Client: A phenylalanine sits on a target strand at the heart of this site, between a strand and a helix of my minibinder. The target is a DUF5104 domain-containing protein from Alphaproteobacteria.

Target sequence: MRRFVKTGMMLAASLLLWSCAGETINAKRGGIMKTDAELRREDVSDYMTYLKLTKEIGPLDQDYILLSFRLIREMVLDDMFKDRPERVKIALRDVLNYHPTAEVRPAIVHEAVEHELMNTESMWVVDGSVPYEYVLDVELGEIPIKNDDQSEDKALSVMLVLFDIKGNQVGEWFGFMKREKGGKSWY

Starting binder: MIRAFDDGIYIISSKPGEPPPAVDLTPEEEAAALAALAYFRLQREFHRLFGPQTDEDFDEFRRAQ

The two are predicted to dock like this:
């Protein structure tokens, strides 16, 4: 049931390709300036290339990293990070993987998350020897999904949970990625 | 808040004490996203109670809930 609805939504997205992309604000800018989204996608692509060349990351690592980056960008939109006189200091805890048979390397995800948090220009990642304002947990998981042909695939999932120094949860950001052929596992 | 992205990523964000976020998804997409979140929270609880275990051990735990 849910997969048919998702298929229908993808068809609707395909229909959006008929809009004159050349008539968008981006096209009206003469093509010499990139949107913030385009600049962001290029930055992520460059960093992913760096990781591929230096850390021998696999497709699963790449997918978890992409999903984590999207969650970080959602998190930093929160008002708690706005109008601050200084970057917010975050203690980043170890990445937890709830799927012990997955071939993801939590240490690589931790490194990438640290990089992206600092890249937001809204936060500093500190090691706990420096006063910090929040603690961030990163949790990895997988969700089984049945396809229309009754085969099963896995959707990757990540949760960011932010705690204040008293241990109270101040927010959570959960994401999952439905893997489709031809697009999302390439970085 | 529940958001869907063009690359097949779904994000659910929430803060304590806030009402359920407005969604721009179909009821079916919303239900799938919330089921995904519920599944993940059960994985977290299983891992908290029993540590690293096999997927079959988690499936058994899930059936008993």
């Amino acid at each position: 049931m849910r997969r048919f609805v998702k298929t229908g939504m993808m068809l609707a997205a395909s229909l959006l390709l008929w809009s004159c992309a050349g008539e968008t604000i981006n096209a009206k800018r003469g093509g010499i300036m990139k949107t913030d989204a385009e600049l962001r996608r290029e930055d992520v692509s460059d960093y992913m290339t760096y990781l591929k060349l230096t850390k021998e990351i696999g497709p699963l690592d790449q997918d978890y990293i992409l999903l984590s980056f999207r969650l970080i960008r959602e998190m930093v939109l929160d008002d708690m990070f706005k109008d601050r006189p200084e970057r917010v200091k975050i203690a980043l805890r170890d990445v937890l993987n709830y799927h012990p048979t997955a071939e993801v390397r939590p240490a690589i995800v931790h490194e990438a998350v640290e990089h992206e948090l600092m890249n937001t220009e809204s936060m500093w990642v500190v090691d706990g020897s420096v006063p910090y304002e929040y603690v961030l947990d990163v949790e990895l998981g997988e969700i089984p999904i049945k396809n229309d042909d009754q085969s099963e695939d896995k959707a990757l999932s990540v949760m960011l949970v932010l705690f204040d120094i008293k241990g109270n949860q101040v927010g959570e950001w959960f994401g999952f990625m439905k893997r489709e052929k031809g697009g999302k596992s390439w970085y | 808040m529940i958001r869907a992205f063009d690359d097949g990523i779904y994000i659910i964000s929430s803060k304590p004490g806030e009402p359920p976020p407005a969604v721009d998804l179909t009821p079916e997409e919303e239900a799938a996203a919330l089921a995904a979140l519920a599944y993940f929270r059960l994985q977290r609880e299983f891992h908290r109670l029993f540590g690293p275990q096999t997927d079959e051990d988690f499936d058994e735990f899930r059936r008993a809930q």

Consultant: That is target F174, which pairs its backbone with binder I12 and also meets binder A36, L37 and F40. Every structure and outcome we discuss comes from computation, with no measurement behind it.

Client: Binder H47, in the first helix, rests against target Y98. What does H47Y do?

Consultant: It ranks about level, so the starting design remains the running best. Tyrosine also lies against target Y98, suggesting that either ring can supply this contact.

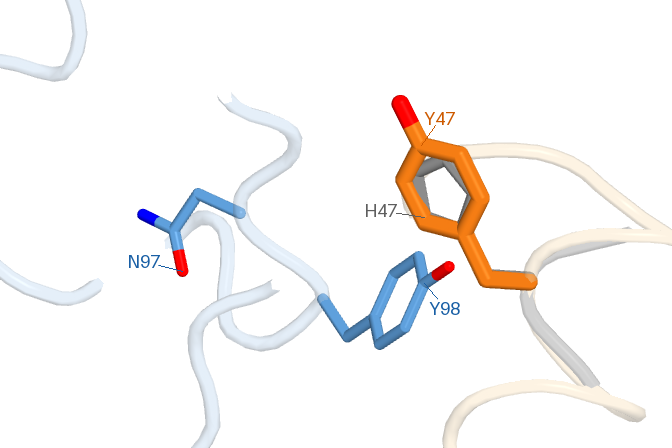
H47Y beside target N97 and Y98, with the old side chain gray, the new one orange and target residues blue. The close-ups each come from a single predicted structure, whose polar contacts are dashed; a bond that most other predictions lack is treated as absent in the text.

Client: And G8W/I11D/I12K/E29Y? In the binder's second strand, G8 grazes target F176 through K178, I11 meets target R70, L71 and E74, and I12 pairs with target F174. Binder E29 has no lasting contact.

Consultant: Predicted binding is far weaker. The binder sits differently: its D11 and K12 hold nothing steadily, while W8 only brushes target R70, and Y29 target F176. Charging two hydrophobic strand positions probably disrupts the pairing, though no edit is isolated.

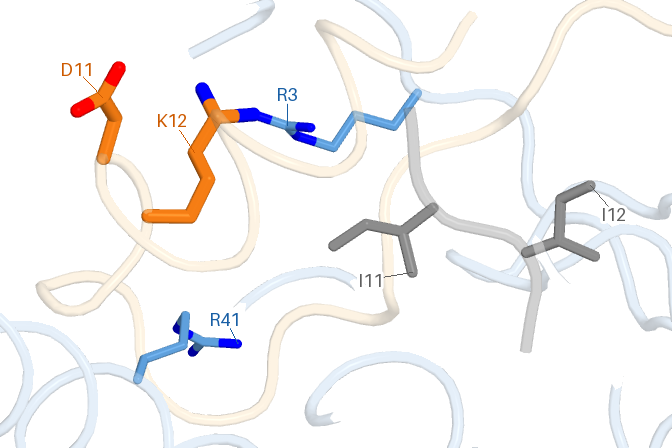
I11D and I12K with target R3 and R41, the old binder laid onto the new pose.

Client: What about A32Q, at a first-helix position with no steady partner?

Consultant: It scores above the start and becomes the running best. Glutamine reaches target I145, so its extra length plausibly extends the helix's contact surface. Elsewhere, binder S14 gains a hydrogen bond to target E172.

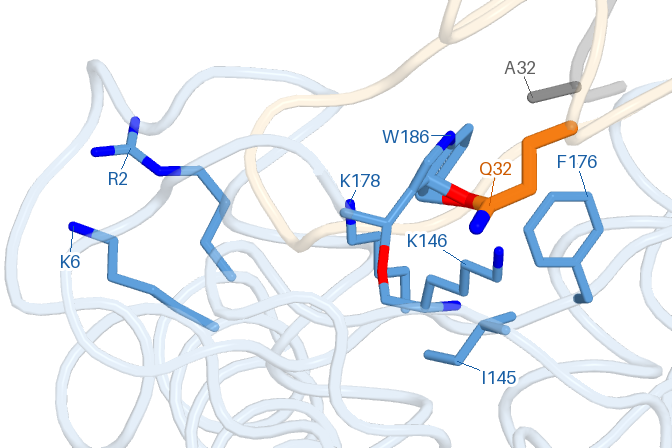
A32Q with target residues including I145, K146 and F176.

Client: Next is S13F/R44D. Binder S13 skims target E74, E172 and W173, while binder R44 leans on target Y98 and forms a salt bridge with target E139.

Consultant: That is a large predicted loss. F13 settles against target W173, and D44 hydrogen-bonds to target Y98 but puts a negative charge near target E139. Turning attraction into repulsion is a likely cause, although the phenylalanine could contribute.

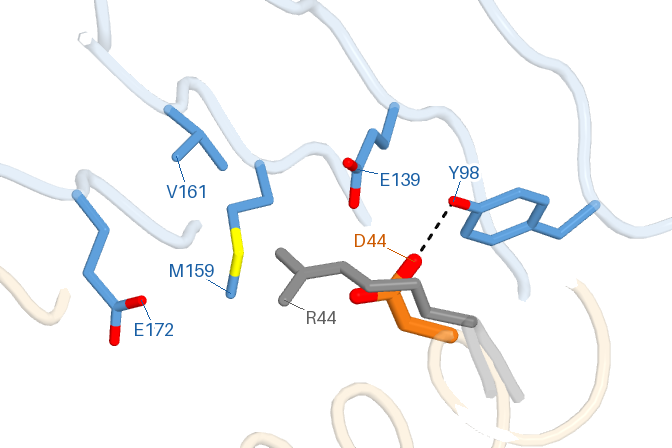
R44D with target Y98, E139, M159, V161 and E172.

Client: How does D7L/Y10D/S13Y/F40Y fare? Binder D7 bridges to target R70, Y10 contacts target F176 and K178, and S13 makes only glancing contact. Binder F40 nestles among target Y98, E139, L140, G141, I143, S157, M159 and F174.

Consultant: It ranks far lower. The binder cannot be placed reliably, so there are no new contacts to interpret. An added hydroxyl may fit poorly in the pocket around binder F40, but the other edits could matter as much.

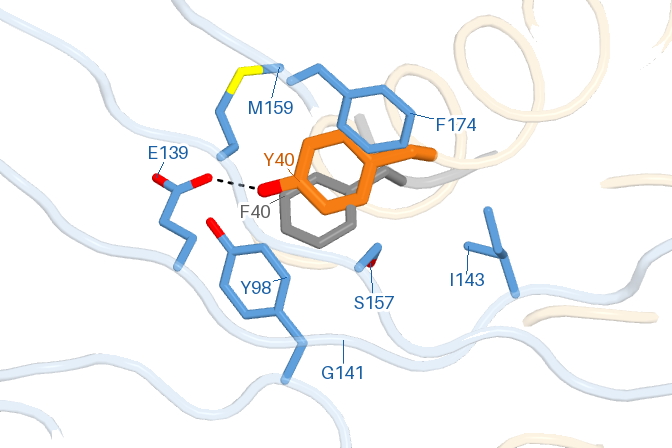
F40Y with target residues including Y98, M159 and F174.

Client: E29K reverses a charge on the first helix, where the glutamate has no stable target contact. What happens?

Consultant: Predicted binding is essentially unchanged, and the edit is not kept. Lysine finds no partner either, which probably explains the indifference.

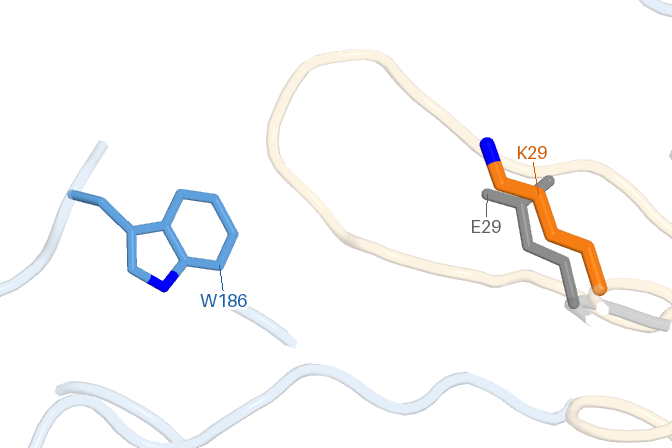
E29K with target W186.

Client: Consider Y10L/Q32I/H47I/Q53F. Binder Y10 meets target F176 and K178, Q32 meets target I145, H47 meets target Y98, and Q53 brushes target P100.

Consultant: This variant scores far below the running best. L10 and I47 retain target F176 and Y98 respectively, but the pose shifts. I32 now contacts target C20, A21, T24, I25 and F176, and F53 finds target M9 and M10. The added hydrophobic surface may favor another arrangement, and new contacts need not mean a better interface.

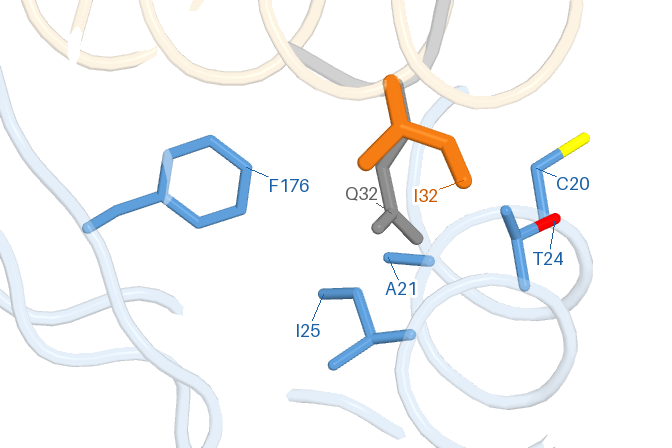
Q32I with target C20, A21, T24, I25 and F176, the old binder laid onto the new pose.

Client: What of I12P? The isoleucine lies against target F174, and their backbones are hydrogen-bonded.

Consultant: It is expected to be a much weaker binder. Proline still touches target F174, but the backbone bond disappears, as do those from binder G8 and Y10 to target K178 and F176. Proline lacks an amide hydrogen and constrains the backbone, so it probably unzips the strand pairing.

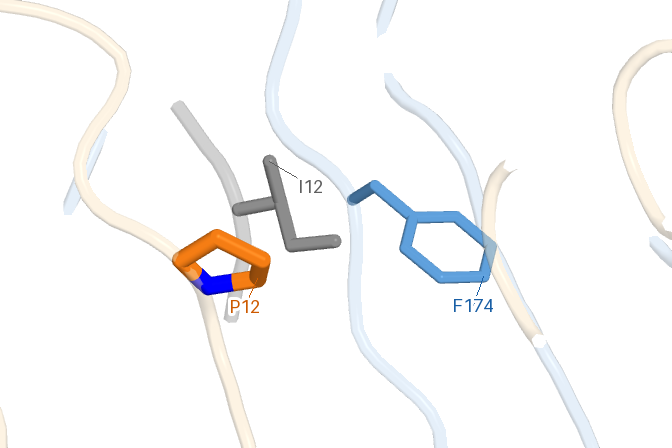
I12P with target F174.

Client: Then Y10V/P20I? Binder Y10 pairs with target F176 and touches target K178, while binder P20 sits in a loop without steady contact.

Consultant: It ranks higher and is the new running best. V10 keeps both the backbone bond and the packing with target F176, I20 has no lasting partner, and binder Q32 loses target I145. The contacts don't explain the gain. Valine's preference for strands might help, but the edits are not separated.

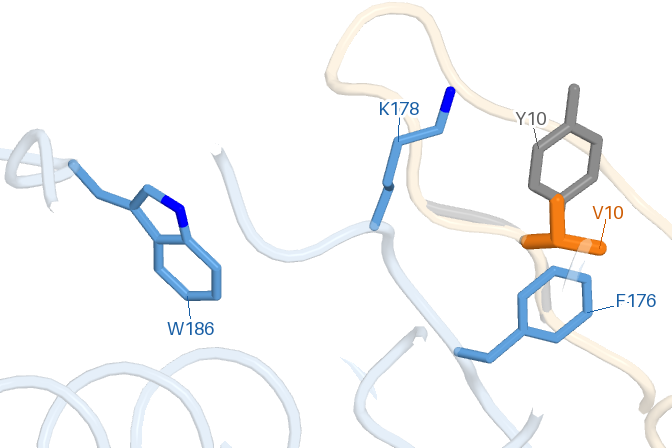
Y10V with target F176, K178 and W186.

Client: How about A4K/F46A/H47Y/D55E? Binder A4 and F46 have no regular partners, and H47 rests on target Y98. Binder D55, in the second helix, bridges to target K154 but lies near the like-charged target E142.

Consultant: This is a predicted gain, and all four edits carry forward. Y47 spans target L96 and Y98. E55 keeps the salt bridge, touches target H99 and no longer sits close to target E142, while binder K4 and A46 remain unengaged. The longer acid may ease repulsion. H47Y alone is neutral in the starting design, so it probably isn't the whole explanation.

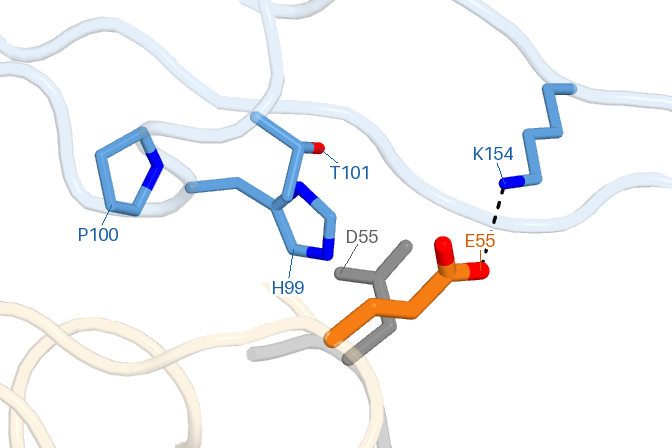
D55E with target H99, P100, T101 and K154.

Client: Now K15W/Y47L. Binder K15, in a loop, forms a salt bridge with target D78, and Y47 covers target L96 and Y98.

Consultant: Predicted binding is much weaker. W15 lies against target M80, V170 and G171, and L47 keeps only target Y98. The new packing apparently cannot make up for losing the charge pair and the ring at position 47 together.

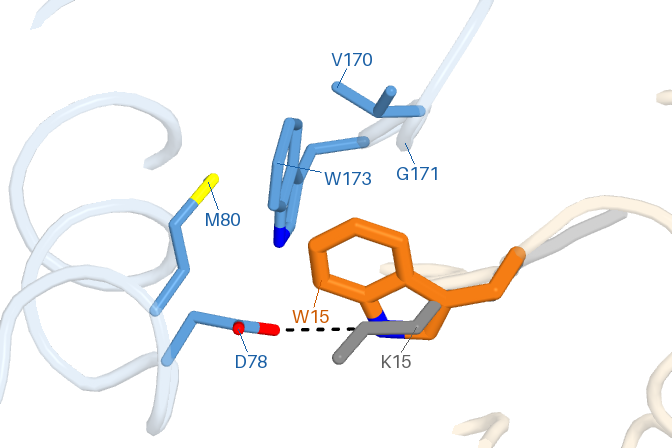
K15W with target D78, M80, V170, G171 and W173.

Client: What does I12P do in the current running best, where the isoleucine still pairs with target F174?

Consultant: It ranks lower. Proline merely grazes target E74, E172 and W173, and binder I9 loses target L67, R70 and M177. In both backgrounds the disturbance spreads along the strand, which suggests that this backbone bond holds its neighbors in place.

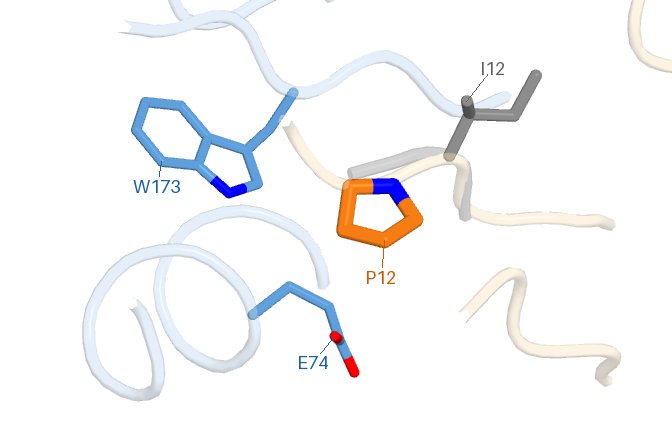
I12P with target E74 and W173, the old binder laid onto the new pose.

Client: And F5Y/I11Y? Binder F5, in the first strand, lightly touches target R70 and E74, and I11 sits against target L71 and E74.

Consultant: The result is a predicted loss. Y5 engages target R70 and hydrogen-bonds to target E74, while Y11 keeps the old partners and adds target W173. These contacts leave the loss unexplained. Perhaps tyrosine is too bulky at position 11, between the target's helix and strand.

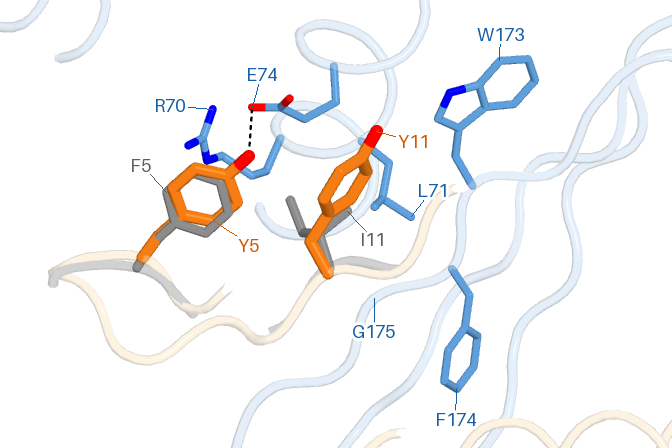
I11Y and F5Y with target residues including R70, L71, E74 and W173.

Client: L37R/R48V changes the first helix, where L37 contacts target F174 and R48 just reaches target E139. How does it compare?

Consultant: It scores about the same, so the running best stands. R37 keeps target F174, adds target M159 and forms a salt bridge with target E172, while V48 has no steady contact. Arginine's hydrocarbon stem may stand in for leucine, with the cost of shedding water offsetting the new bridge.

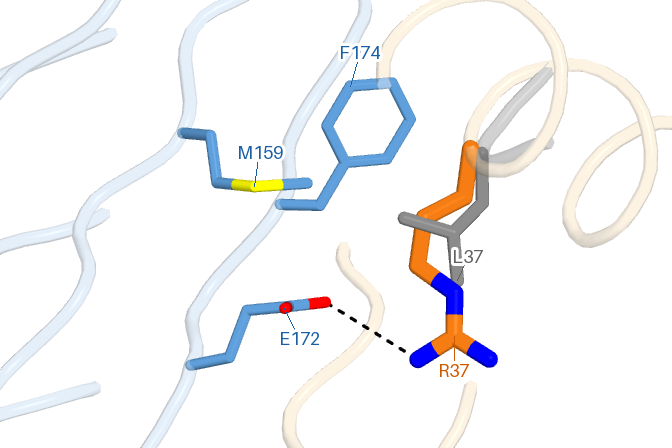
L37R with target M159, E172 and F174.

Client: What about V10T/Y47H/Q53L/D59E? Binder V10 pairs with target F176, Y47 meets target L96 and Y98, Q53 skims target P100, and D59 has no stable partner.

Consultant: The ranking hardly moves, and none is kept. T10 preserves the pairing, plausibly because threonine is branched like valine. H47 retains target Y98 without L96, L53 still skims target P100, and E59 stays free. The contact with target L96 therefore looks dispensable.

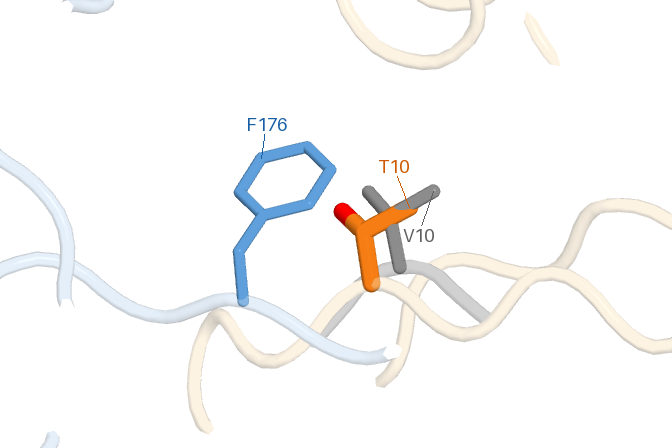
V10T with target F176.

Client: Take S13E/Q43L. Binder S13 brushes target E172 and W173, and Q43 hydrogen-bonds to the backbone of target E142.

Consultant: Predicted binding is about equal, leaving the running best in place. E13 gains packing and a hydrogen bond with target W173 but approaches the acidic target D78. L43 trades the hydrogen bond for contact with target Y98. Gains and costs may cancel.

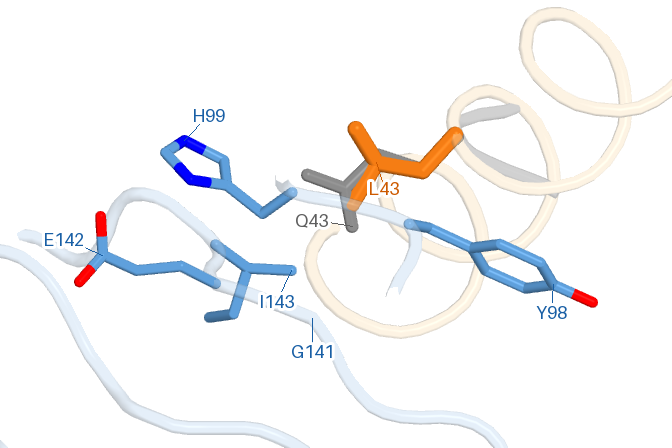
Q43L with target Y98, H99, G141, E142 and I143.

Client: How does D7Y/R44K do? Binder D7 bridges to target R70, while R44 touches target Y98 and bridges to target E139.

Consultant: It ranks alongside the running best and is not adopted. Y7 exchanges the salt bridge for contact with target L66 and W186. K44 keeps target Y98 and the bridge to E139, consistent with positive charge mattering more there than arginine's particular shape.

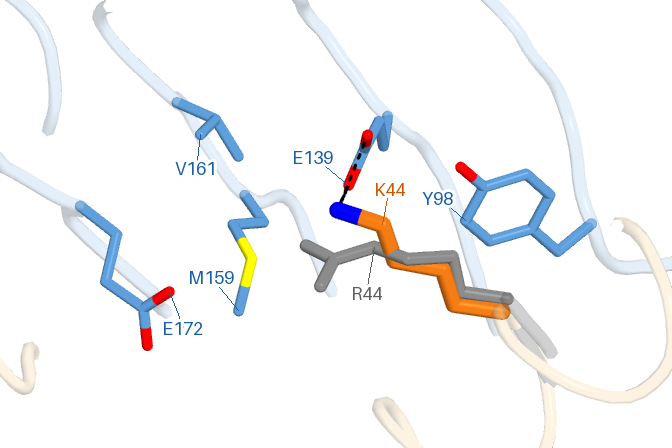
R44K with target Y98, E139, M159, V161 and E172.

Client: And K15Y by itself, at the lysine that pairs with target D78?

Consultant: It is expected to be a weaker binder. Tyrosine hydrogen-bonds to target D78 and lies against target G171 and W173, while binder P16 loses target V170. Both aromatic replacements at position 15 give up the salt bridge, so the charge seems worth more than the added packing.

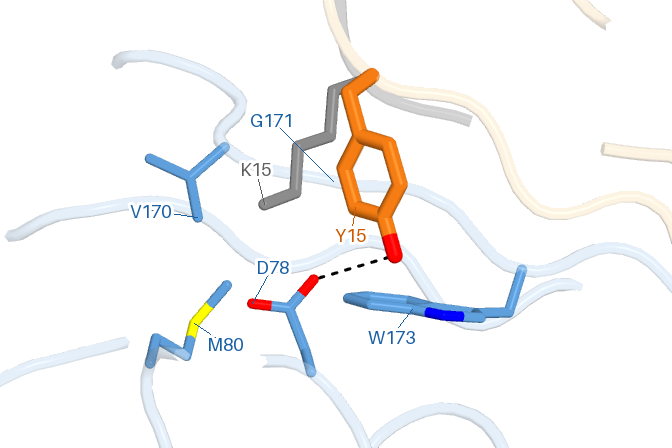
K15Y with target D78, M80, V170, G171 and W173.

Client: Which design comes out best overall?

Consultant: The one carrying A4K/Y10V/P20I/A32Q/F46A/H47Y/D55E. It ranks far above the start, and its interface is predicted with confidence.

Final binder: MIRKFDDGIVIISSKPGEPIPAVDLTPEEEAQALAALAYFRLQREAYRLFGPQTEEDFDEFRRAQ

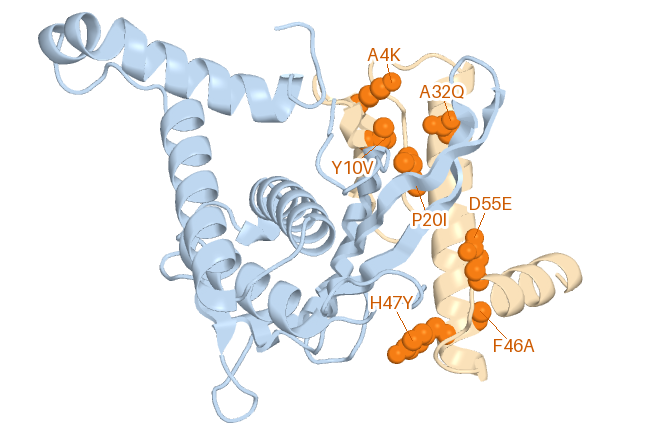
The final complex, with the target pale blue, the binder pale orange and side chains that differ from the start as orange spheres.

Client: So what does this target want from a binder?

Consultant: The predictions favor a strand whose positions 10, 12 and 14 pair with the backbone of target F176, F174 and E172. Valine or threonine suits binder position 10, and isoleucines at 9, 11 and 12 supply hydrophobic packing. Just beyond, they favor lysine at 15, facing target D78.

On the binder's first helix, the best design keeps F40 in the pocket by target M159 and F174, though that position is never edited alone. The predictions favor glutamine at 32 near target I145, a positive side chain at 44 for target E139, and tyrosine or histidine at 47 against target Y98. Glutamate at 55, bridging to target K154, belongs to a favorable group of edits.

They argue against proline at 12 and aromatics at 15. With less certainty, since those edits come in groups, they also disfavor charges at 11 and 12, tyrosine at 11 or 40, and an acid at 44. Above all, they favor preserving the strand pairing and the charge pairs with target D78 and E139 over adding bulk for extra contact.